Side-chain substitutions in a nanobody directed at a bacterial BolA family protein

A glutamate on an exposed strand marks the centre of this site on the target, a bacterial BolA family transcriptional regulator. Aliphatic side chains lie beside it, with helices and the C-terminal tail at the margins.

Target sequence: MRVQLNMNSTQRIAIIKQRLQEHFSPESLEVIDDSEKHRGHPGSLTGAGHYTVLIAAECFANKSRIVVHREIYGILNDLIPQEIHALQIKVLSAIS

Starting nanobody sequence: EVQLVESGGGLVQAGGSLRLSCVASGITNLEGSMAWYRQPPGNERDWVATIAGKKLYGADSVKGRFTVSRDNAKNTLYLQMNSLEPEDTATYYCWDSTNSIWGQGTLVTVSS

Structure prediction before any mutation:
């Protein structure tokens, strides 16, 4: 039995974006492959990546950052750790 | 083929101002989210500011000093940096969320 365990980084970014778009309809969504910063980590050796999500959405207005982080991790849970080795989340605040 | 080319970096004295440009080629409309990042020497890359539609977002460290703007006719993203401090010394990168691509970077050095 042959199992394909890992996607490439482009595929991972696309899936992360798609899920977060579907769930939050964000005003701003950036997904960045930060794997270069973490070269030499076990995830880098297996092709699993380090990603930063920058997101702004109206539905976050009445939620703490802890709640927002939990929701995002929940949406991406099945990708961790096989496809997403590390995930950083930045909830963006508007400037005037 | 999509490419981002930053320019406008250089040496500037503390308290000075500088405007960076990021010219996008191969992108028809800059409707998506675009951002500026910076990497100080020997440190990790940090988020600076984002423009998405008409909304602007910025890191606390640059709030009130840096402004992002976009000229869609020129396919150009700008970063206006005012009241520069030595801590702003870094290589500045443009990021396009739609295509998940980085520019090559432009170096800003702020001397005291």
């Amino acid at each position: 039995m042959r199992v394909q365990l890992n996607m490439n980084s482009t595929q991972r970014i696309a899936i992360i974006k798609q899920r977060l778009q579907e769930h939050f309809s964000p005003e701003s969504l950036e997904v960045i492959d930060d794997s270069e910063k973490h070269r030499g980590h076990p995830g880098s050796l297996t092709g699993a990546g380090h990603y930063t999500v920058l997101i702004a959405a109206e539905c976050f207005a009445n939620k703490s950052r802890i709640v927002v982080h939990r929701e995002i991790y929940g949406i991406l849970n099945d990708l961790i750790p096989q496809e997403i080795h590390a995930l950083q989340i930045k909830v963006l605040s508007a400037i005037s | 083929e999509v490419q981002l080319v930053e320019s406008g970096g250089g040496l500037v004295q503390a308290g000075g101002s500088l405007r960076l440009s990021c010219v996008a080629s191969g992108i028809t409309n800059l409707e998506g989210s675009m951002a500026w990042y910076r990497q100080p020497p020997g440190n990790e890359r940090d988020w600076v500011a984002t423009i998405a539609g008409k909304k602007l977002y910025g890191a606390d460290s640059v709030k009130g000093r840096f402004t992002v703007s976009r000229d869609n006719a020129k396919n150009t993203l700008y970063l206006q940096m005012n009241s520069l401090e030595p801590e702003d010394t870094a290589t500045y990168y443009c990021w396009d969320s739609t295509n998940s691509i980085w520019g090559q970077g432009t170096l800003v050095t702020v001397s005291s």

Numbering is sequential along each chain and follows no antibody scheme. All structures are computed, and each effect comes from comparing predicted interfaces, not from measurement.

In the starting design, target Glu30 takes hydrogen bonds from binder Ser33, Tyr37 and Thr50. Binder Tyr37, Trp47, Trp95 and Trp102 together cover target Ile32, Leu54 and Leu92. The nanobody's CDR2 loop lies along the target's tail, and CDR3 lies by the strand and a neighbouring helix. Each candidate is made from, and compared with, the best design so far, called the working design.

1. After substitution of serine 97 to lysine, the binder is predicted to hold the target more loosely than the starting design does. Binder Ser97, in CDR3, hydrogen-bonds to the backbone of target Leu29 and, through its own backbone, to target Lys17. The lysine variant cannot be placed reliably, perhaps because its long, positive side chain is repelled by Lys17. Serine stays.

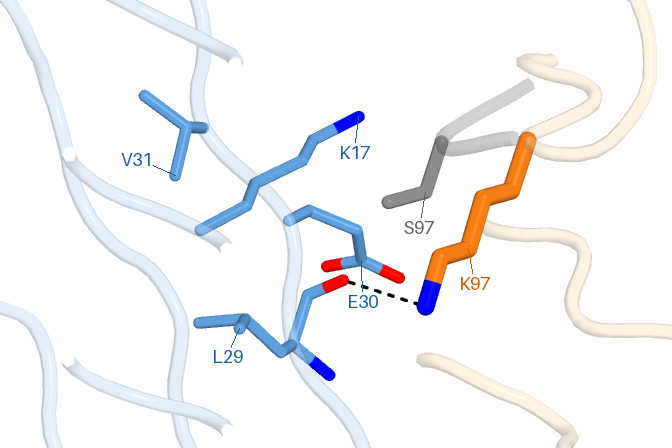
Serine 97 (gray) to lysine (orange), with target Lys17, Leu29, Glu30 and Val31 in blue. Throughout, dashed lines are the polar contacts of just the one model drawn; some don't hold up in repeat predictions, and the text doesn't count them.

2. With alanine 35 to proline, predicted binding stays about the same. Binder Ala35, in CDR1, only grazes target Glu30, and proline makes no lasting contact. Binder Tyr37 and Thr50 lose their hydrogen bonds to Glu30, while binder Ser97 gains one and gives up its bond to target Lys17. The contacts do not explain why these losses cost so little. The substitution is not carried forward.

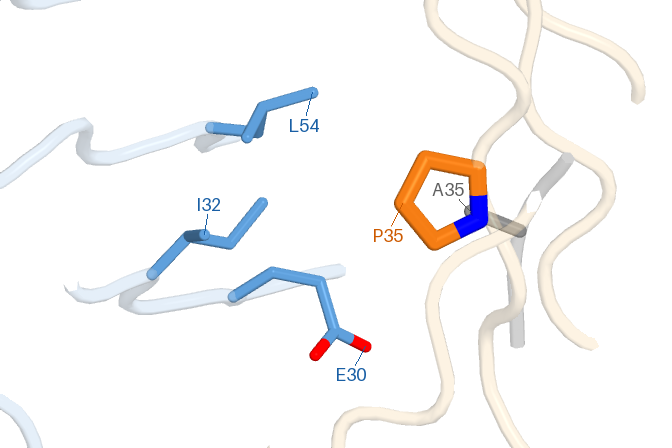
Alanine 35 to proline, with target Glu30, Ile32 and Leu54.

3. Threonine 50 to glutamine and glycine 58 to proline, applied together, yield a looser predicted binder. In CDR2, binder Thr50 hydrogen-bonds to target Glu30, and Gly58 brushes target Ser93 and Ile95. No dependable complex emerges for the pair. Glutamine may overreach Glu30, or proline may strain the backbone, but the two effects cannot be separated. Neither is kept.

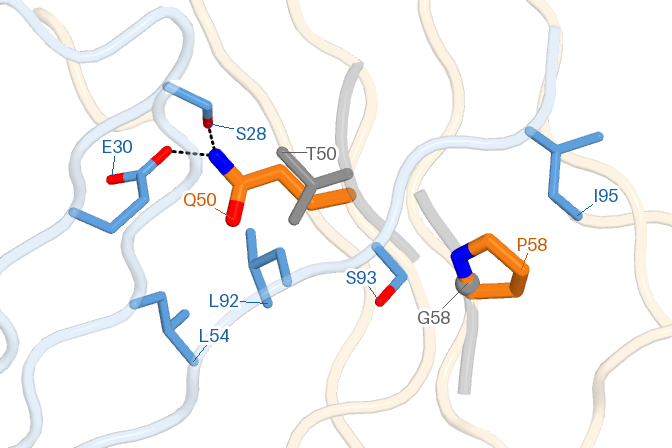
Threonine 50 to glutamine and glycine 58 to proline, with target Glu30, Ser93 and Ile95.

4. The computed effect of glycine 58 to phenylalanine on binding is detrimental. The glycine scarcely meets the target's tail, and with a ring in its place the binder's position becomes uncertain. There may be too little room beside target Ile95, or the binder's backbone may need glycine's flexibility. Glycine remains.

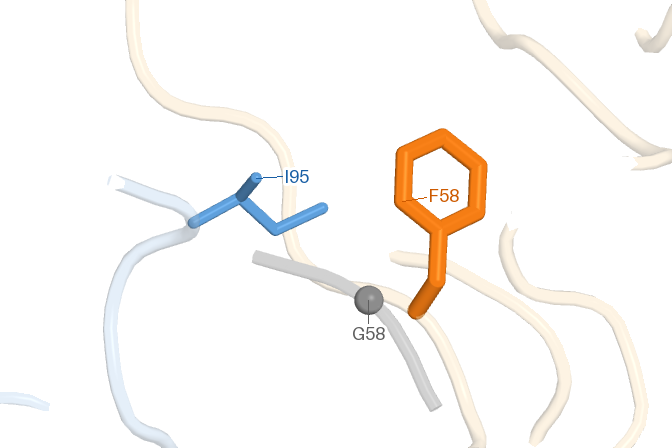
Glycine 58 to phenylalanine, beside target Ile95.

5. The candidate with tyrosine 57 to threonine and glycine 58 to glutamate is predicted to perform far worse than the working design. Binder Tyr57, in CDR2, hydrogen-bonds to target Glu27 and rests against Ser28, Ala56, Leu92, Ser93 and Ala94. The variant has no well-defined placement. Loss of the ring is a plausible cause, although the new acid may also contribute, and both substitutions are dropped.

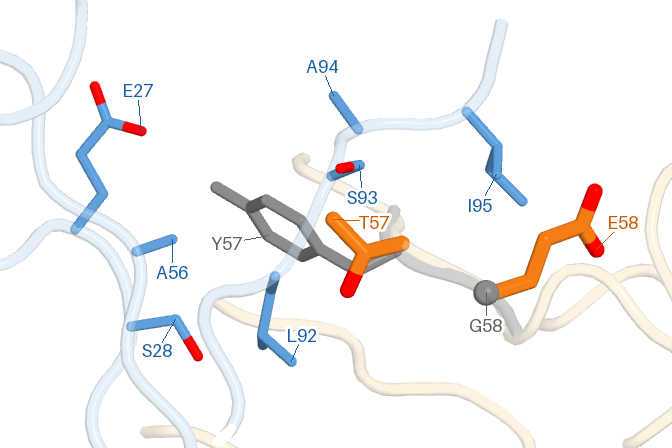
Tyrosine 57 to threonine and glycine 58 to glutamate, overlaid on the earlier design's pose, with target Glu27, Leu92 and Ile95.

6. After substitution of tyrosine 57 to lysine, the binder is expected to hold the target far more loosely than the working design does. No trustworthy arrangement is found, even though lysine could in principle pair with target Glu27. A flexible charged chain is probably a poor replacement for a flat ring that spans the target's strand and tail. Tyrosine is retained.

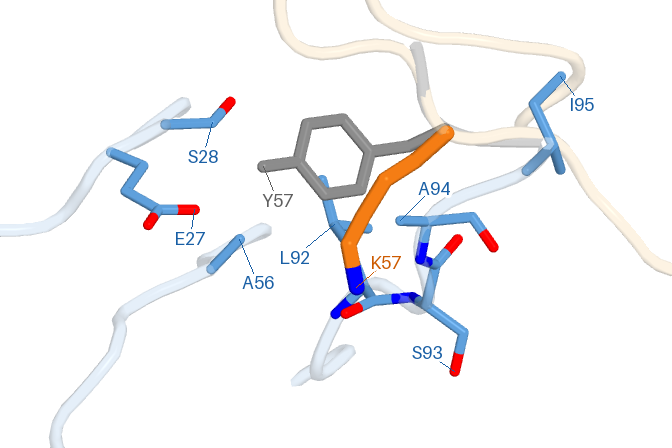
Tyrosine 57 to lysine, overlaid on the earlier design's pose, with target Glu27, Ser28, Ala56 and Leu92.

7. With serine 33 to tryptophan, predicted binding goes down. Binder Ser33, in CDR1, offers a small hydroxyl to target Glu30, whereas the tryptophan variant finds no settled position. The indole is probably too bulky so close to the strand, so the result says little about the value of the hydroxyl itself. The working design is unchanged.

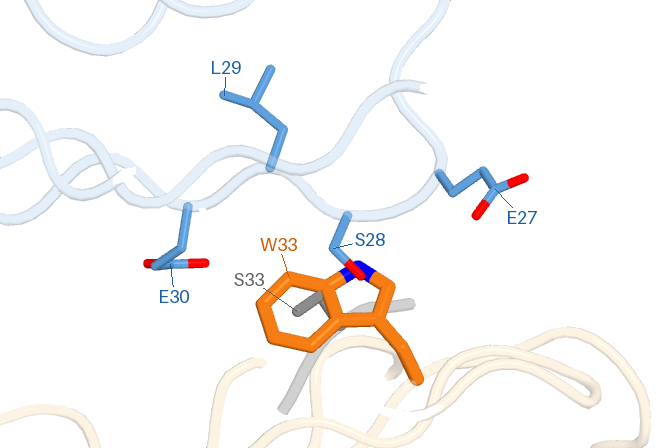
Serine 33 to tryptophan, with target Glu27, Ser28, Leu29 and Glu30.

8. Serine 97 to aspartate yields a far tighter predicted binder. Binder Asp97 keeps the backbone hydrogen bond to target Lys17 and adds a salt bridge to the same residue. It also lies against target Glu30, and its hydrogen bond to the target backbone moves from Leu29 to Val31. A short carboxylate appears well suited to engaging the helix lysine and the strand at once. This candidate becomes the working design.

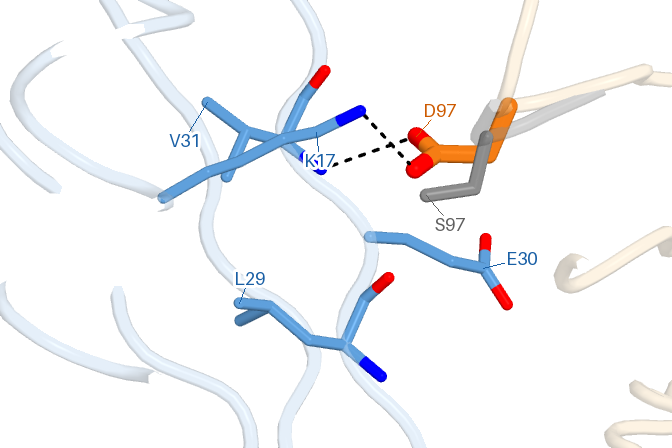
Serine 97 to aspartate, with target Lys17, Leu29, Glu30 and Val31.

9. The modelled effect of alanine 52 to leucine on binding is strongly detrimental. The methyl group of binder Ala52, in CDR2, sits directly against target Ser28, and the leucine variant gives no credible complex. A large nonpolar side chain probably crowds this small polar residue. Leucine is not adopted.

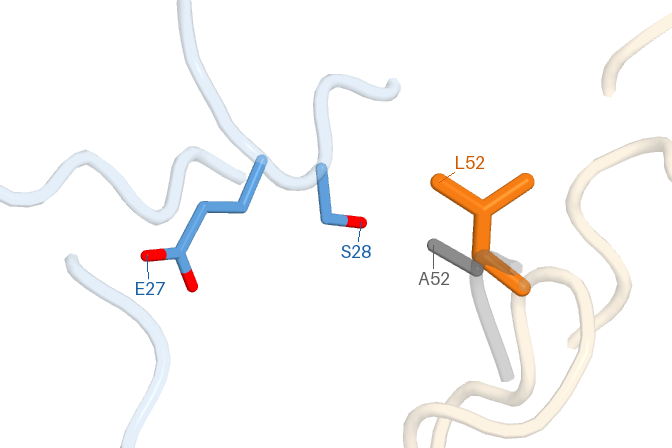
Alanine 52 to leucine, with target Glu27 and Ser28.

10. Against the target, the alanine 35 to phenylalanine variant is predicted to perform far worse than the working design. Binder Ala35 hardly reaches target Glu30, yet a ring here leaves the binding geometry unresolved. Sparse contact need not mean free space, and phenylalanine may displace the binder side chains gathered around Glu30. Alanine stays.

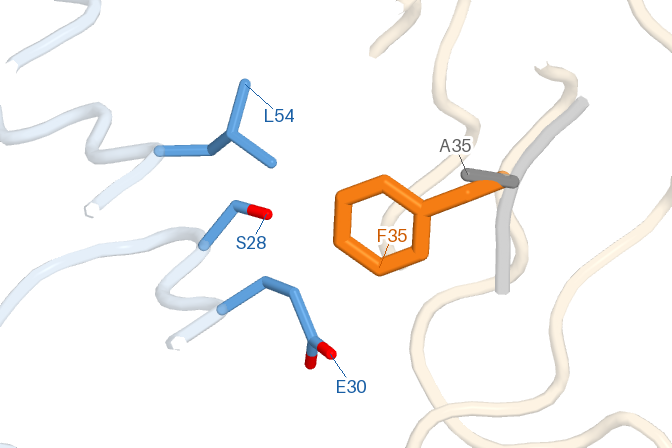
Alanine 35 to phenylalanine, with target Ser28, Glu30 and Leu54.

11. After substitution of serine 100 to glutamine, the binder is predicted to hold the target more tightly than the working design does. Binder Ser100, in CDR3, only skims target Ile13. Glutamine lies against that residue and hydrogen-bonds to the backbone of target Val31, so its longer reach and neutral amide probably account for the gain. At target Lys37, a backbone hydrogen bond from binder Arg45 appears and a salt bridge from binder Glu44 is lost. Gln100 joins Asp97 in the working design.

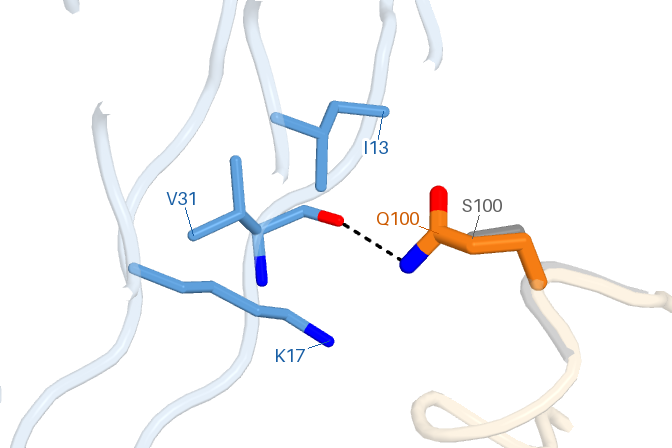
Serine 100 to glutamine, with target Ile13, Lys17 and Val31.

12. With alanine 35 to histidine, computed binding falls steeply. Histidine could in principle turn alanine's marginal contact with target Glu30 into a hydrogen bond, but the variant cannot be positioned with confidence. Since proline is tolerated and both aromatic residues are not, size seems to be the limit here. Histidine is discarded.

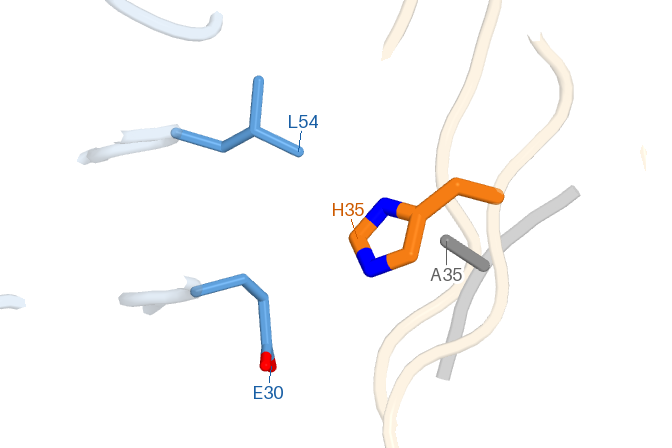
Alanine 35 to histidine, with target Glu30 and Leu54.

13. Glutamine 100 to lysine yields a far looser predicted binder. Whereas binder Gln100 contacts target Ile13 and Val31, the lysine variant has no reliable orientation. The two side chains are of broadly similar length, which points to the positive charge near target Lys17 as the likely problem. Glutamine is kept.

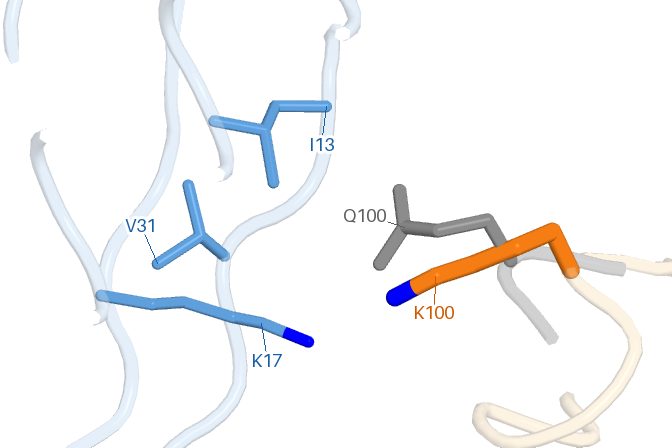
Glutamine 100 to lysine, with target Ile13, Lys17 and Val31.

14. The predicted effect of leucine 56 to threonine together with aspartate 97 to asparagine is strongly detrimental. In CDR2, binder Thr56 preserves leucine's backbone-to-backbone hydrogen bond with target Ile95 but not its packing there. Binder Asn97 still bonds to the strand but forms no salt bridge with target Lys17. Elsewhere, binder Ser33 and Trp47 lose contacts, while Thr50 settles against target Glu30. This candidate alone cannot apportion the loss, and neither substitution is kept.

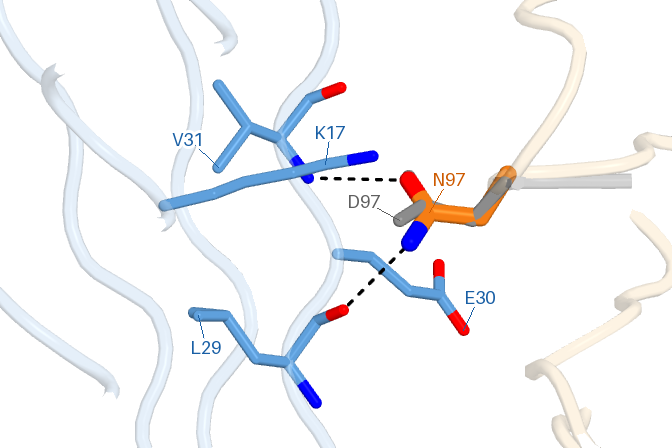
Aspartate 97 to asparagine, with target Lys17, Leu29, Glu30 and Val31.

15. The variant with only aspartate 97 to asparagine is predicted to perform far worse than the working design. Asparagine has nearly the same shape, still touches target Glu30, and hydrogen-bonds to Lys17 and the backbone of Leu29 and Val31. The salt bridge disappears, however, as do contacts of binder Ser33 and Arg45. This substitution suffices for a large loss, which suggests that neutral hydrogen bonds cannot replace the negative charge. Aspartate remains.

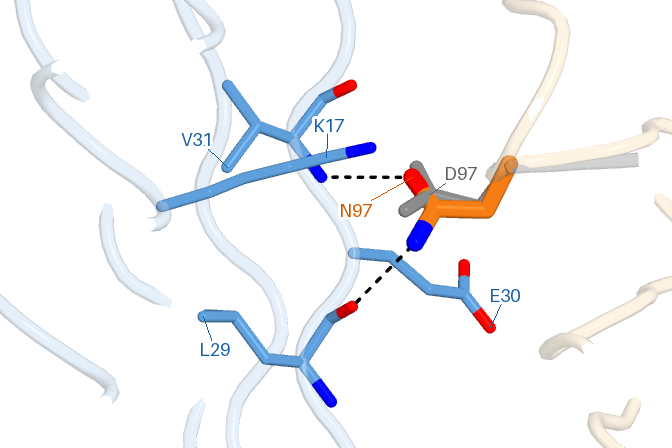
Aspartate 97 to asparagine, beside target Lys17 and Leu29 to Val31.

16. After substitution of glutamine 100 to arginine, the modelled binder holds the target far more loosely than the working design does. Arginine reproduces glutamine's contacts with target Ile13 and Val31 but brings a positive charge close to Lys17. Binder Asp97 loses its bond to Val31, and binder Ser33 and Ala52 lose contacts with target Ser28. New links from binder Ser33 to target Glu30 and binder Asp46 to target Lys90 do not compensate. As with lysine, repulsion is the likely cause, and glutamine stays.

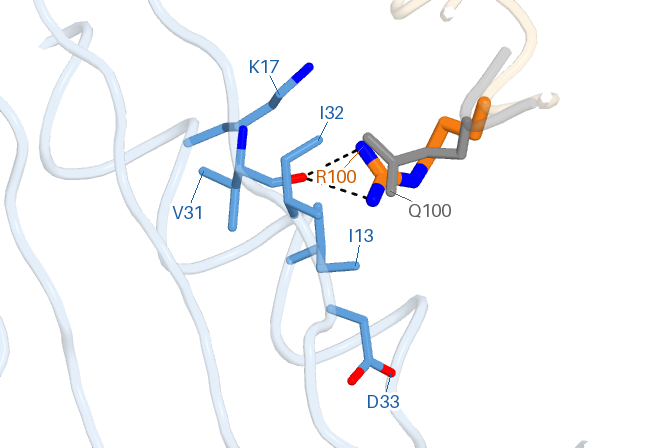
Glutamine 100 to arginine, with target Ile13, Lys17 and Val31 to Asp33.

17. With leucine 56 to isoleucine and aspartate 97 to serine, predicted binding drops sharply. Binder Ile56 loses both the backbone hydrogen bond and the close packing with target Ile95. Binder Ser97 offers target Lys17 hydrogen bonds but no salt bridge, and binder Thr50 and Gln100 lose their bonds to the strand. The missing charge fits the other results at position 97, but isoleucine's share is unknown. Both are set aside.

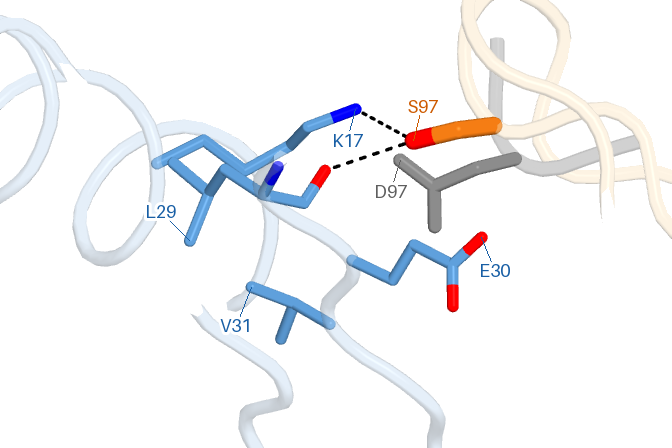
Aspartate 97 to serine, with target Lys17, Leu29, Glu30 and Val31.

18. Tyrosine 57 to alanine yields a much looser predicted binder. Alanine touches only target Leu92 and Ile95, giving up the hydrogen bond to Glu27 and most of the ring's packing. Binder Leu56 also loses its backbone bond to Ile95, although binder Lys55 moves against that residue. The tyrosine thus seems both to cover the target surface and to align CDR2 with the tail, and it is retained.

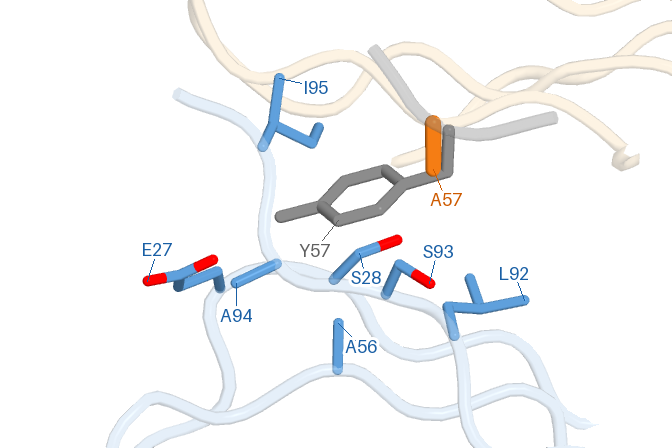
Tyrosine 57 to alanine, with target Glu27, Ser28, Ala56 and Leu92 to Ile95.

19. The computed effect of serine 33 to alanine together with alanine 52 to threonine is favorable. In the working design, binder Ser33 hydrogen-bonds to target Ser28 and rests on Glu30, and alanine keeps only the latter contact. Binder Thr52 retains the packing against Ser28 and adds its own hydrogen bond to it, while binder Lys55 loses a salt bridge with target Glu27. The bond to Ser28 in effect passes from CDR1 to CDR2, perhaps with a better fit, though neither substitution can be credited alone. Both are carried forward.

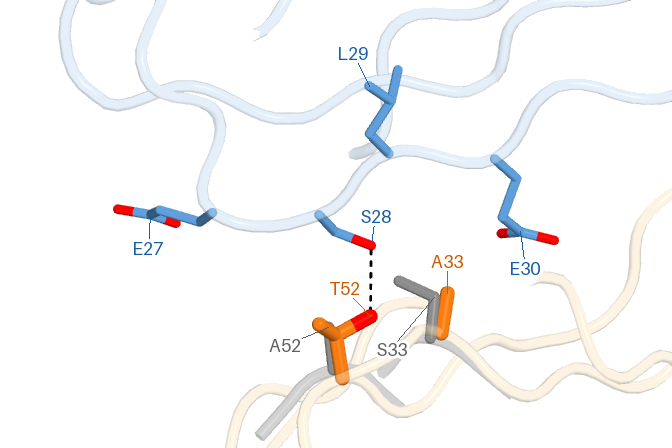
Serine 33 to alanine and alanine 52 to threonine, with target Glu27 to Glu30.

The best design overall combines serine 33 to alanine, alanine 52 to threonine, serine 97 to aspartate and serine 100 to glutamine. Its interface is modelled with confidence, and it is predicted to bind far better than the starting design.

Final sequence: EVQLVESGGGLVQAGGSLRLSCVASGITNLEGAMAWYRQPPGNERDWVATITGKKLYGADSVKGRFTVSRDNAKNTLYLQMNSLEPEDTATYYCWDDTNQIWGQGTLVTVSS

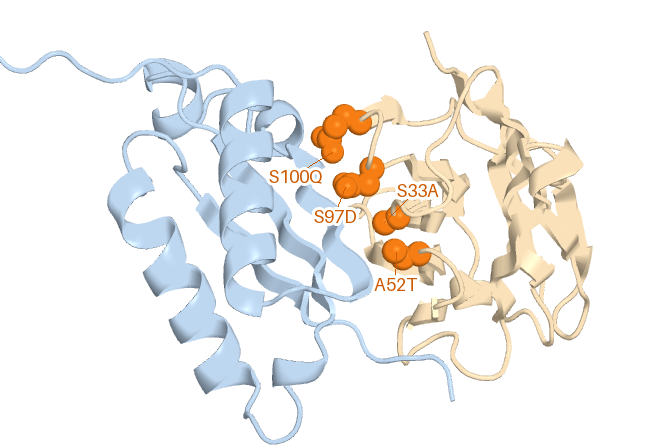
The whole final complex, with the target in pale blue, the binder in pale orange and the side chains that differ from the start as orange spheres.

Against this target, the predictions favor a negative charge at binder position 97, where aspartate pairs with target Lys17, and a long neutral side chain at 100, where glutamine reaches target Ile13 and the Val31 backbone. They favor tyrosine at 57, between the target's strand and tail, and the compact pair Ala33 and Thr52 facing target Glu30 and Ser28. The best design also keeps binder Tyr37 and Thr50 bonded to Glu30, Leu56 against target Ile95, and aromatic cover over target Ile32, Leu54 and Leu92, although no candidate tests these individually.

The predictions disfavor positive charge at binder positions 97 and 100, neutral replacements for Asp97, and removal of the ring at 57. They also disfavor bulky side chains at 33, 35, 52 and 58, where small residues appear to let the two surfaces meet.